The starting design is an antibody Fv modelled against DivK, a polar-differentiation response regulator from Planctomycetia.

Target sequence: MSHTVCCIEDCDLDFELAAEAVRQVAPRAEVLRAISCQEATPLIAEHPPALVLLDLRLPRCNGTDWLHQFSTSGKPLLPDWVVVVVFTTSTSPGDRRDALAAGAKDFVSKPMDPRLYLAAVREVVQTWLN

Starting design: VH: QVQLQQSDAELVKPGASVKISCKASGYTYSIKVMHWVKQKPEQGLEWIGYIDLTTGETKYNEKFKGKATLTADKSSSTAYMQLNSLTSEDSAVYFCKMGFFAYWGQGTTLTVSS VL: DIVMTQSQKFMSTSLGNRVSVTCKASQNIYYANAWFQQKPGQSPKTLIYSATIRASGVPDRFTGSGSGTDFTLTINNVQSEDLAEYFCQQLYSTPYTFGGGTKLEIK

Folding the sequences together gives this model.
């Protein structure tokens, strides 16, 4: 199985903090980044990750709609073993419900405190990246 | 440990171009984003931009668009910065660094003189 | 562009003292601050990221504090090897600008 984490994240600092958290608990894992839906789709197809950290708040793209495209097409766009965890600033119960219905394995609200942010990403990686 | 080895110092004439390299070695699985920074004594440090060594994606400080072009060779884990239309204002030490928080290269001194 | 201001260009202190290097951002950057140490003739070294988090291998006598617009790097029990220039940087929005630097001298 691939030990690749893909962060779909347009904020450079949030990405770099997530990558640091991955390095701390899974130093052999490769971290890839997409900053948009347009970039994410071909990147994931070429390099199927074990774990996707998806931010719902992306420019020119609704992350939940993007995830729906992967789960509702007649052609599965992600292998069954790919885990998607939404990692986003949204605290909306509707966003949570929609993301889980679209196939995300978990929905995590980003902490504002950077120490809690690192801890949250470490916990997600430890839970879902074998 | 990650090590970043930059190419040697350059002495060039105004109007020329130069290409500075930065080779990453060691264990680098987690972070593959290379940043570039310019340092002049009077002006301090300036962020030029970054390149993702895997995807080739770049982001530039607007000040350096047209001046700097960032490329990468992912098979050799080497990043490149080309500087064009050189003037004396481009004389500086240029650093690569892996991510925001990781190690810095040793620096490449560029001297532009007539 | 976000301006990072280090109002003290030079600071002098004695071994064992506490010194604080300050940096002000021209707008709210929340926690998106980093501090670097550059010794003469050397490349910069990351000390603090995200305003308060010490980078791996950095002695605990270096601490970062602040949020929003006002950030401080505090060096407790200053050692002779702390002779360096200290830079802050904002990582909130491009271009990721640096402060002008503060040179620390040790008497």
């Amino acid at each position: 199985m691939s030990h690749t984490v893909c962060c779909i994240e347009d904020c450079d600092l949030d990405f770099e903090l997530a990558a640091e958290a991955v390095r701390q608990v899974a130093p052999r894992a490769e971290v890839l980044r997409a900053i948009s839906c347009q970039e994410a789709t071909p990147l994931i197809a070429e390099h199927p990750p074990a774990l996707v950290l998806l931010d719902l708040r992306l420019p020119r793209c609704n992350g939940t709609d993007w995830l729906h495209q992967f789960s509702t097409s007649g052609k599965p766009l992600l292998p069954d073993w790919v885990v998607v965890v939404v990692f986003t600033t949204s605290t909306s119960p509707g966003d949570r419900r929609d993301a889980l219905a679209a196939g995300a394995k978990d929905f995590v609200s980003k902490p504002m405190d950077p120490r809690l942010y690192l801890a949250a990403v470490r916990e997600v990686v430890q839970t879902w990246l074998n | 440990q990650v090590q970043l080895q930059q190419s040697d110092a350059e002495l060039v004439k105004p109007g020329a171009s130069v290409k500075i390299s930065c080779k990453a070695s060691g264990y680098t699985y987690s972070i593959k984003v290379m940043h570039w920074v310019k340092q002049k004594p009077e002006q301090g440090l300036e962020w030029i931009g970054y390149i993702d060594l895997t995807t080739g994606e770049t982001k530039y400080n607007e000040k350096f668009k047209g001046k700097a072009t960032l490329t990468a060779d992912k098979s050799s884990s080497t990043a490149y910065m080309q500087l064009n239309s050189l003037t004396s204002e481009d004389s500086a030490v240029y650093f690569c660094k892996m991510g925001f928080f990781a190690y810095w290269g040793q620096g490449t001194t560029l001297t532009v003189s007539s | 562009d976000i301006v990072m201001t280090q109002s003290q260009k030079f600071m002098s202190t004695s071994l064992g003292n506490r010194v604080s290097v300050t940096c002000k951002a021209s707008q709210n950057i929340y926690y998106a601050n980093a501090w670097f140490q550059q010794k003469p003739g050397q490349s910069p070294k990351t000390l603090i990221y995200s305003a308060t988090i010490r980078a791996s291998g950095v002695p605990d006598r270096f601490t970062g504090s602040g949020s929003g617009t006002d950030f401080t790097l505090t060096i407790n029990n200053v050692q002779s090897e702390d002779l360096a220039e200290y830079f802050c940087q904002q990582l909130y929005s491009t271009p990721y600008t640096f402060g002008g630097g503060t040179k620390l001298e040790i008497k």

Numbering runs sequentially along each chain. Heavy-chain F100 and F101 lie against the target helix carrying D12, L13, E16 and L17. Target D12 meets heavy-chain Y50 and K59 and light-chain Y96, while light-chain loops cover target P114 and R115. All structures and outcomes here come from computer prediction, and none has been measured.

Let's talk about heavy-chain H35R, in CDR-H1. It is predicted to hurt binding badly. The histidine hydrogen-bonds to target E16, and although arginine complements that acid in charge, the mutant cannot be placed reliably. The longer side chain may not fit.

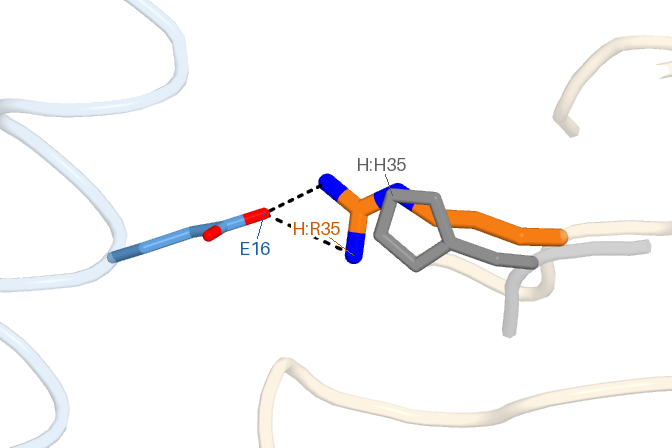
Heavy-chain H35R beside target E16, with the old side chain gray, the new one orange and target residues blue. The close-ups each come from a single predicted structure, whose polar contacts are dashed; the text counts only contacts that most of the models share.

With light-chain Y31F, predicted binding goes up. Without its hydroxyl, this CDR-L1 ring keeps target P114 but leaves L13, and heavy-chain T55 gains a hydrogen bond to target E39. A nonpolar ring plausibly suits proline, though the benefit may arise elsewhere. This becomes the current lead.

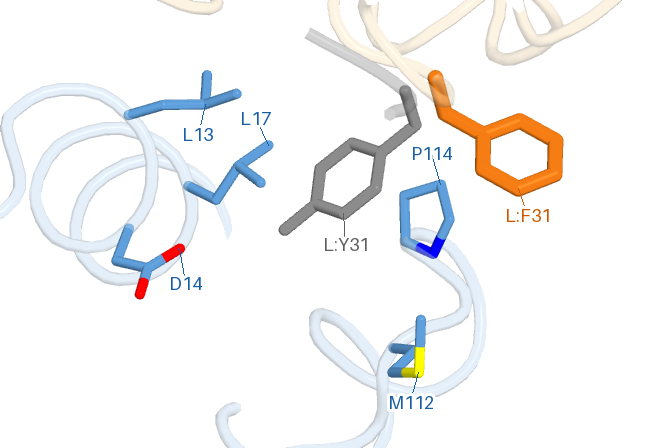
Light-chain Y31F with target L13, L17 and P114.

Swap in heavy-chain F100N and the expected result is a far weaker binder. This CDR-H3 phenylalanine rests against target D12, L13 and E16, with a backbone hydrogen bond to E16. Small, polar asparagine probably cannot replace that broad surface, and no dependable pose emerges.

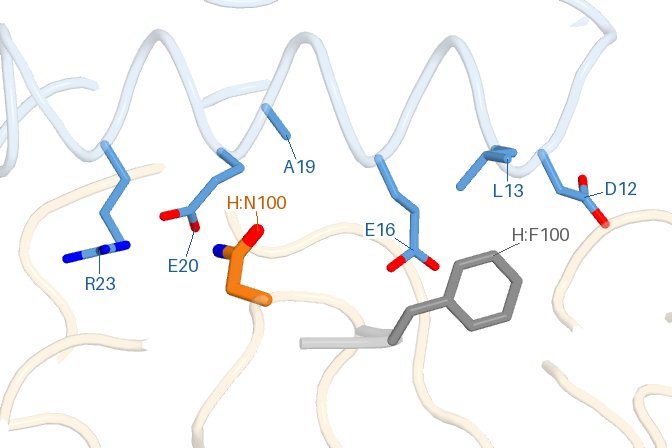
Heavy-chain F100N overlaid on the earlier pose, near target D12, L13 and E16.

With heavy-chain F100L applied, modelled binding is reduced. Leucine keeps the same partners and the backbone hydrogen bond, so the contacts alone don't explain the loss. A flat ring may fill the space better than a branched chain.

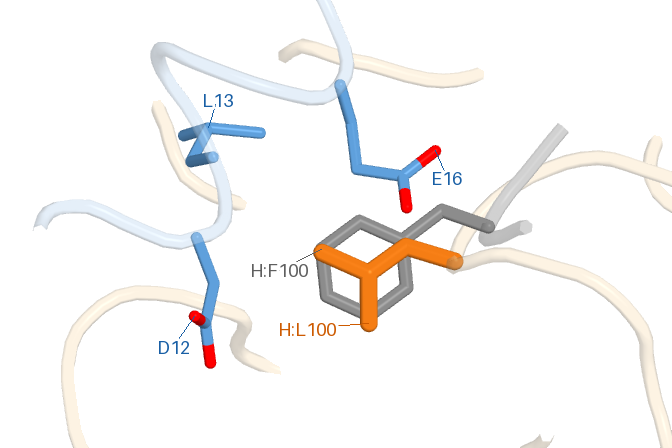
Heavy-chain F100L with target D12, L13 and E16.

Next come heavy-chain K32R and F100L together, which are predicted to hurt binding severely. In CDR-H1, K32 forms a salt bridge with target E30, whereas arginine reaches target E39 and I35 and approaches the like-charged R33. L100 keeps its contacts, but the pose shifts and heavy-chain Y50 loses target D12. Adding K32R apparently deepens the loss from F100L.

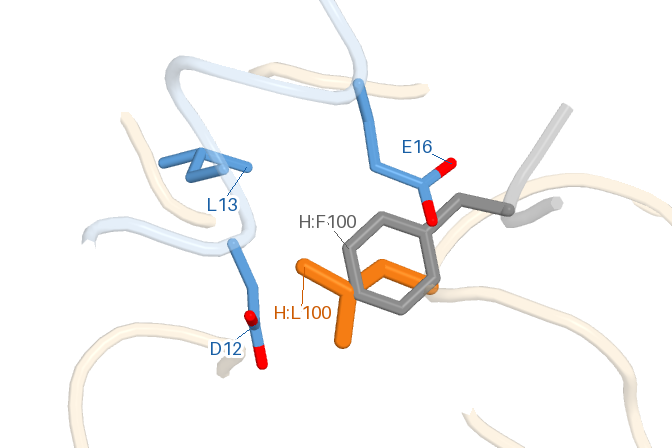
Heavy-chain F100L in the double mutant, with target D12, L13 and E16.

Under heavy-chain D52Y, computed binding goes down. The CDR-H2 aspartate only grazes target R33, while tyrosine hydrogen-bonds to it and meets target F15. However, heavy-chain T54 loses target L32 and T55 loses target E39, suggesting that the bulky ring displaces its own loop.

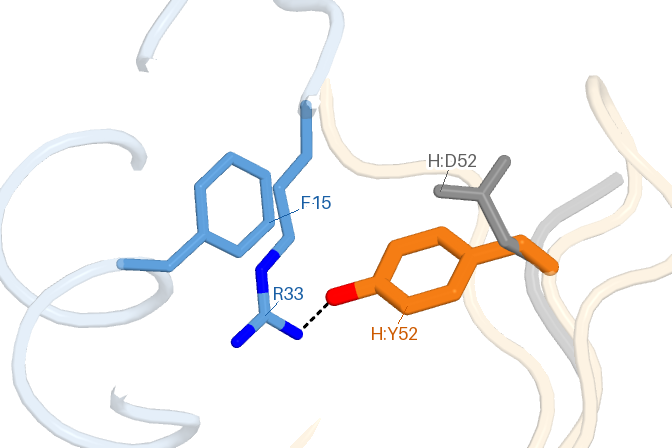
Heavy-chain D52Y with target F15 and R33.

Swap in heavy-chain I31N and the prediction is a stronger binder. In CDR-H1, isoleucine lies against target F15, E16 and A19. Asparagine keeps F15 and hydrogen-bonds to E16, while heavy-chain V33 also reaches F15. An amide likely suits the neighbouring acid better than a hydrocarbon does. The current lead now carries N31 along with light-chain F31.

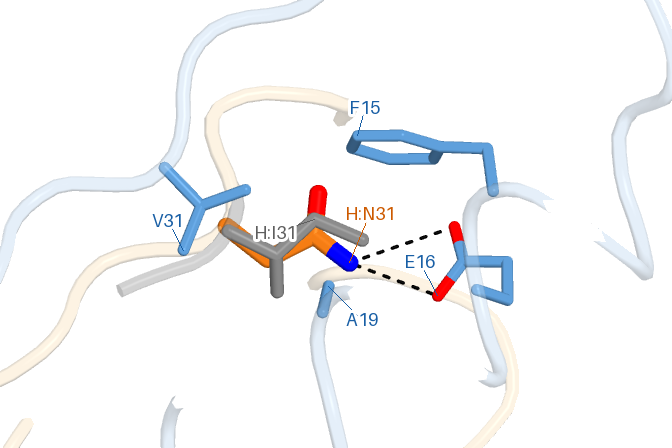
Heavy-chain I31N with target F15, E16 and A19.

With heavy-chain K32R alone, predicted binding is greatly reduced. Lysine touches target L32 and pairs with E30, but the arginine mutant has no trustworthy placement. Keeping the charge is evidently not enough in this setting.

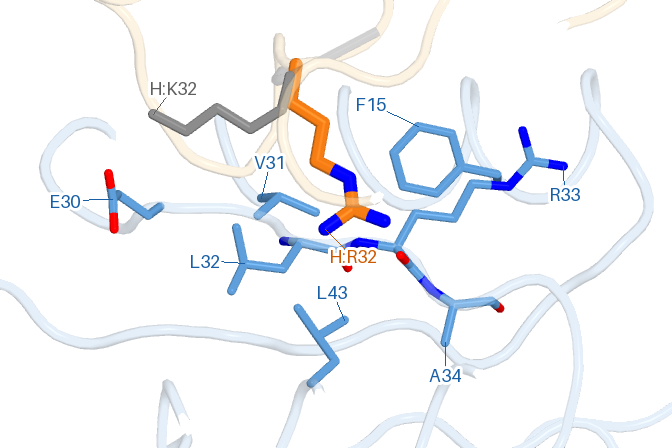
Heavy-chain K32R overlaid on the earlier pose, near target E30, L32 and R33.

Consider heavy-chain K32R with D52Y. The pair is expected to hurt binding greatly. R32 gives up the salt bridge to target E30 and just brushes A19. Y52 hydrogen-bonds to target R33, but heavy-chain N31 loses target F15 and E16, and V33 loses F15, undoing the recent gains.

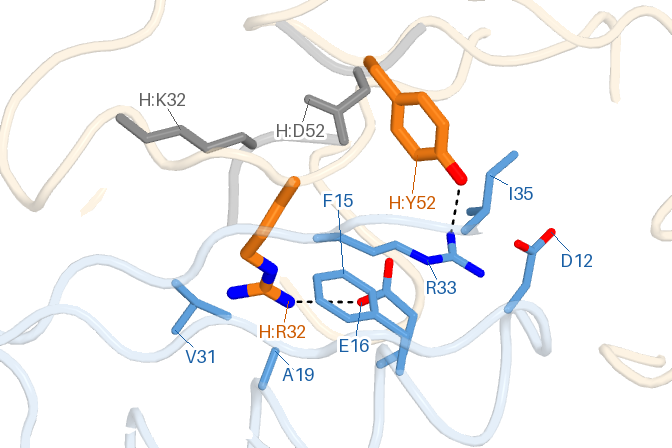
Heavy-chain K32R and D52Y with target F15, E16, A19 and R33.

When heavy-chain K32R comes with E57R, modelled binding goes up. R32 keeps the salt bridge to target E30. In CDR-H2, E57 sits near the like-charged target E39, whereas R57 forms a salt bridge with it and retains I35, despite nearing target R33. Since K32R alone fares poorly, this charge reversal probably supplies the rescue, though E57R is never tried by itself. Both swaps join the current lead.

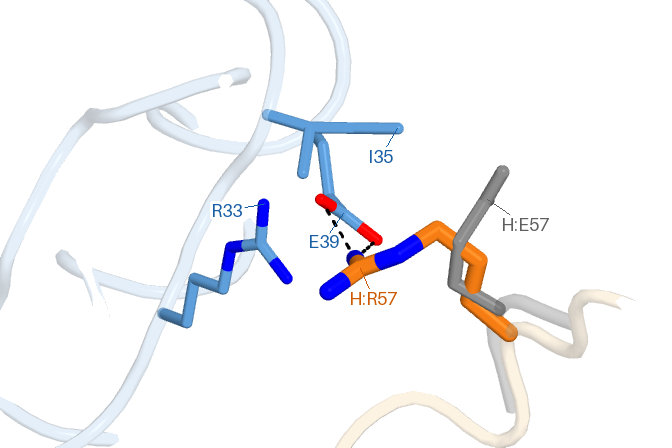
Heavy-chain E57R with target R33, I35 and E39.

Swap in heavy-chain F100Y and light-chain I53L, and the binder is predicted to end up much weaker. Y100 trades target D12 for L17 and loses the backbone hydrogen bond to E16, while heavy-chain F101 loses L17. In CDR-L2, L53 keeps target P114 and R115. The visible disruption is in CDR-H3, but this mutant cannot apportion the blame.

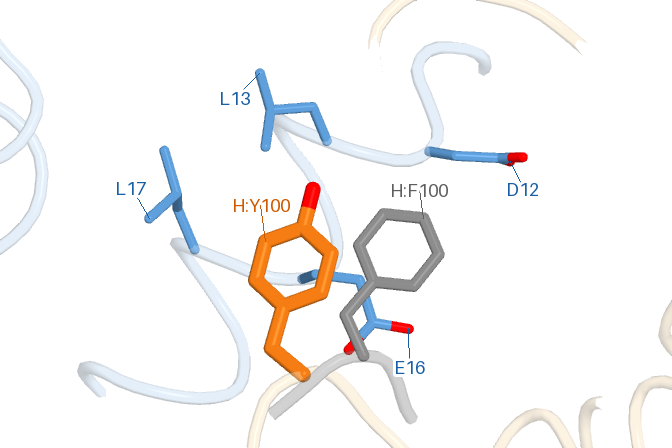
Heavy-chain F100Y in the double mutant, with target D12, L13, E16 and L17.

With heavy-chain Y50F and light-chain Y96S applied, expected binding is reduced. These tyrosines, in CDR-H2 and CDR-L3, both hydrogen-bond to target D12. F50 lacks the hydroxyl and only skims target D12 and R33, and S96 makes no lasting contact. Removing both donors probably leaves the acid poorly satisfied.

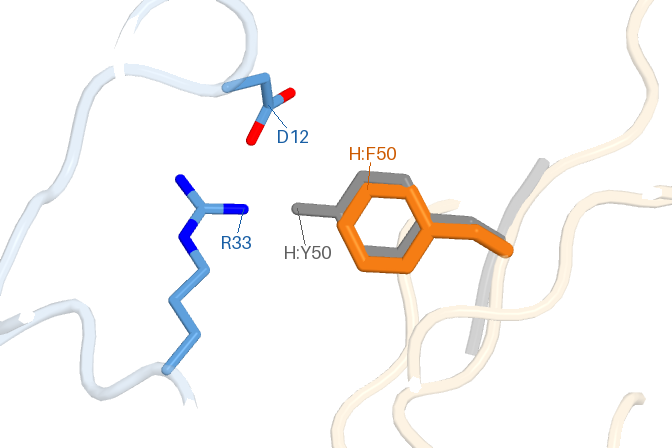
Heavy-chain Y50F with target D12 and R33.

Let's turn to heavy-chain V33M, in CDR-H1. It hardly changes predicted binding. Methionine meets target F15 as valine does. Hydrogen bonds appear elsewhere, including heavy-chain H35 to target E16, but heavy-chain N31 loses target F15, so the changes may cancel. The current lead keeps valine.

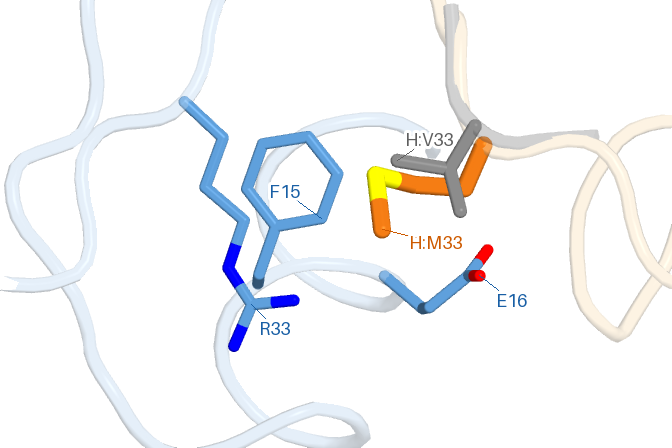
Heavy-chain V33M with target F15, E16 and R33.

With heavy-chain F100Y alone, computed binding goes down. Tyrosine keeps target E16 and the backbone hydrogen bond but loses D12 and L13, perhaps because its hydroxyl forces the ring aside. The drop is smaller than with light-chain I53L included, so that swap appears to add harm in the pair.

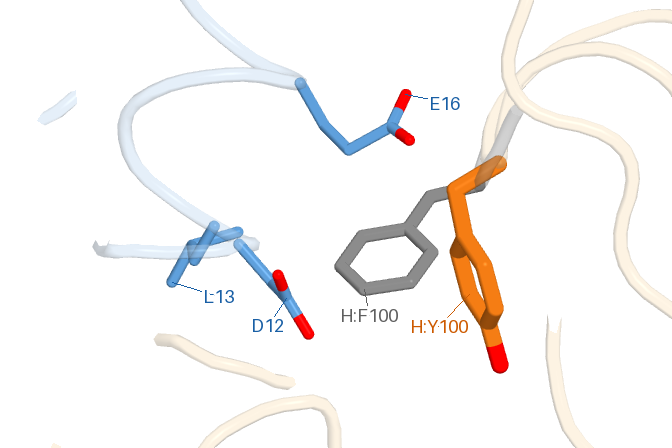
Heavy-chain F100Y with target D12, L13 and E16.

Swap in heavy-chain F100G and the modelled binder ends up far weaker. Only a faint touch on target E16 remains of phenylalanine's contacts. Glycine removes the ring's surface and may also loosen the loop.

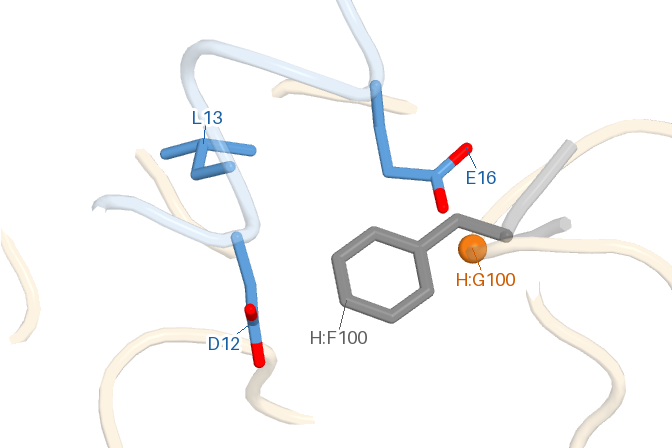
Heavy-chain F100G with target D12, L13 and E16.

With heavy-chain Y50D applied, predicted binding is roughly maintained, and the current lead stands. Aspartate loses the hydrogen bond to target D12 and puts a like charge beside it, so the contacts don't explain this tolerance. It hints that light-chain Y96S mattered more in the earlier pair, though that swap is never isolated.

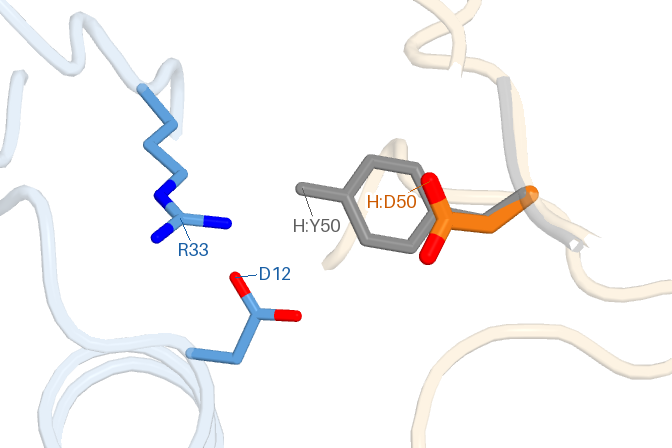
Heavy-chain Y50D with target D12 and R33.

The best design carries light-chain Y31F and heavy-chain I31N, K32R and E57R. It has a confidently modelled interface and is predicted to bind far better than the start.

Final design: VH: QVQLQQSDAELVKPGASVKISCKASGYTYSNRVMHWVKQKPEQGLEWIGYIDLTTGRTKYNEKFKGKATLTADKSSSTAYMQLNSLTSEDSAVYFCKMGFFAYWGQGTTLTVSS VL: DIVMTQSQKFMSTSLGNRVSVTCKASQNIYFANAWFQQKPGQSPKTLIYSATIRASGVPDRFTGSGSGTDFTLTINNVQSEDLAEYFCQQLYSTPYTFGGGTKLEIK

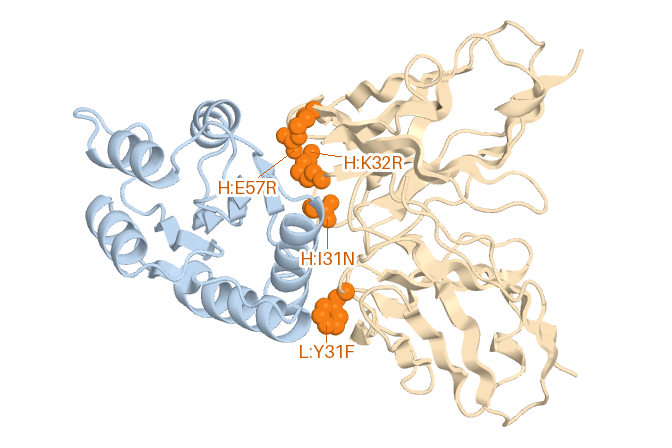
The final complex, with the target pale blue, the binder pale orange and side chains that differ from the start as orange spheres.

The predictions favor a binder anchored on the target's D12 to L17 stretch. Heavy-chain 100 wants phenylalanine, since asparagine, leucine, tyrosine and glycine all fare worse. Target E16 suits a compact hydrogen-bonding partner such as heavy-chain N31, and target F15 accepts valine or methionine at heavy-chain 33. Target D12 is held by heavy-chain K59 and Y50 and light-chain Y96, of which Y50 appears replaceable.

Around that core, the predictions favor phenylalanine at light-chain 31 against target P114, and positive side chains at heavy-chain 32 and 57 facing target E30 and E39. They argue against arginine at heavy-chain 35, tyrosine at heavy-chain 52, removing both tyrosine hydroxyls from target D12 at once, and heavy-chain R32 without R57.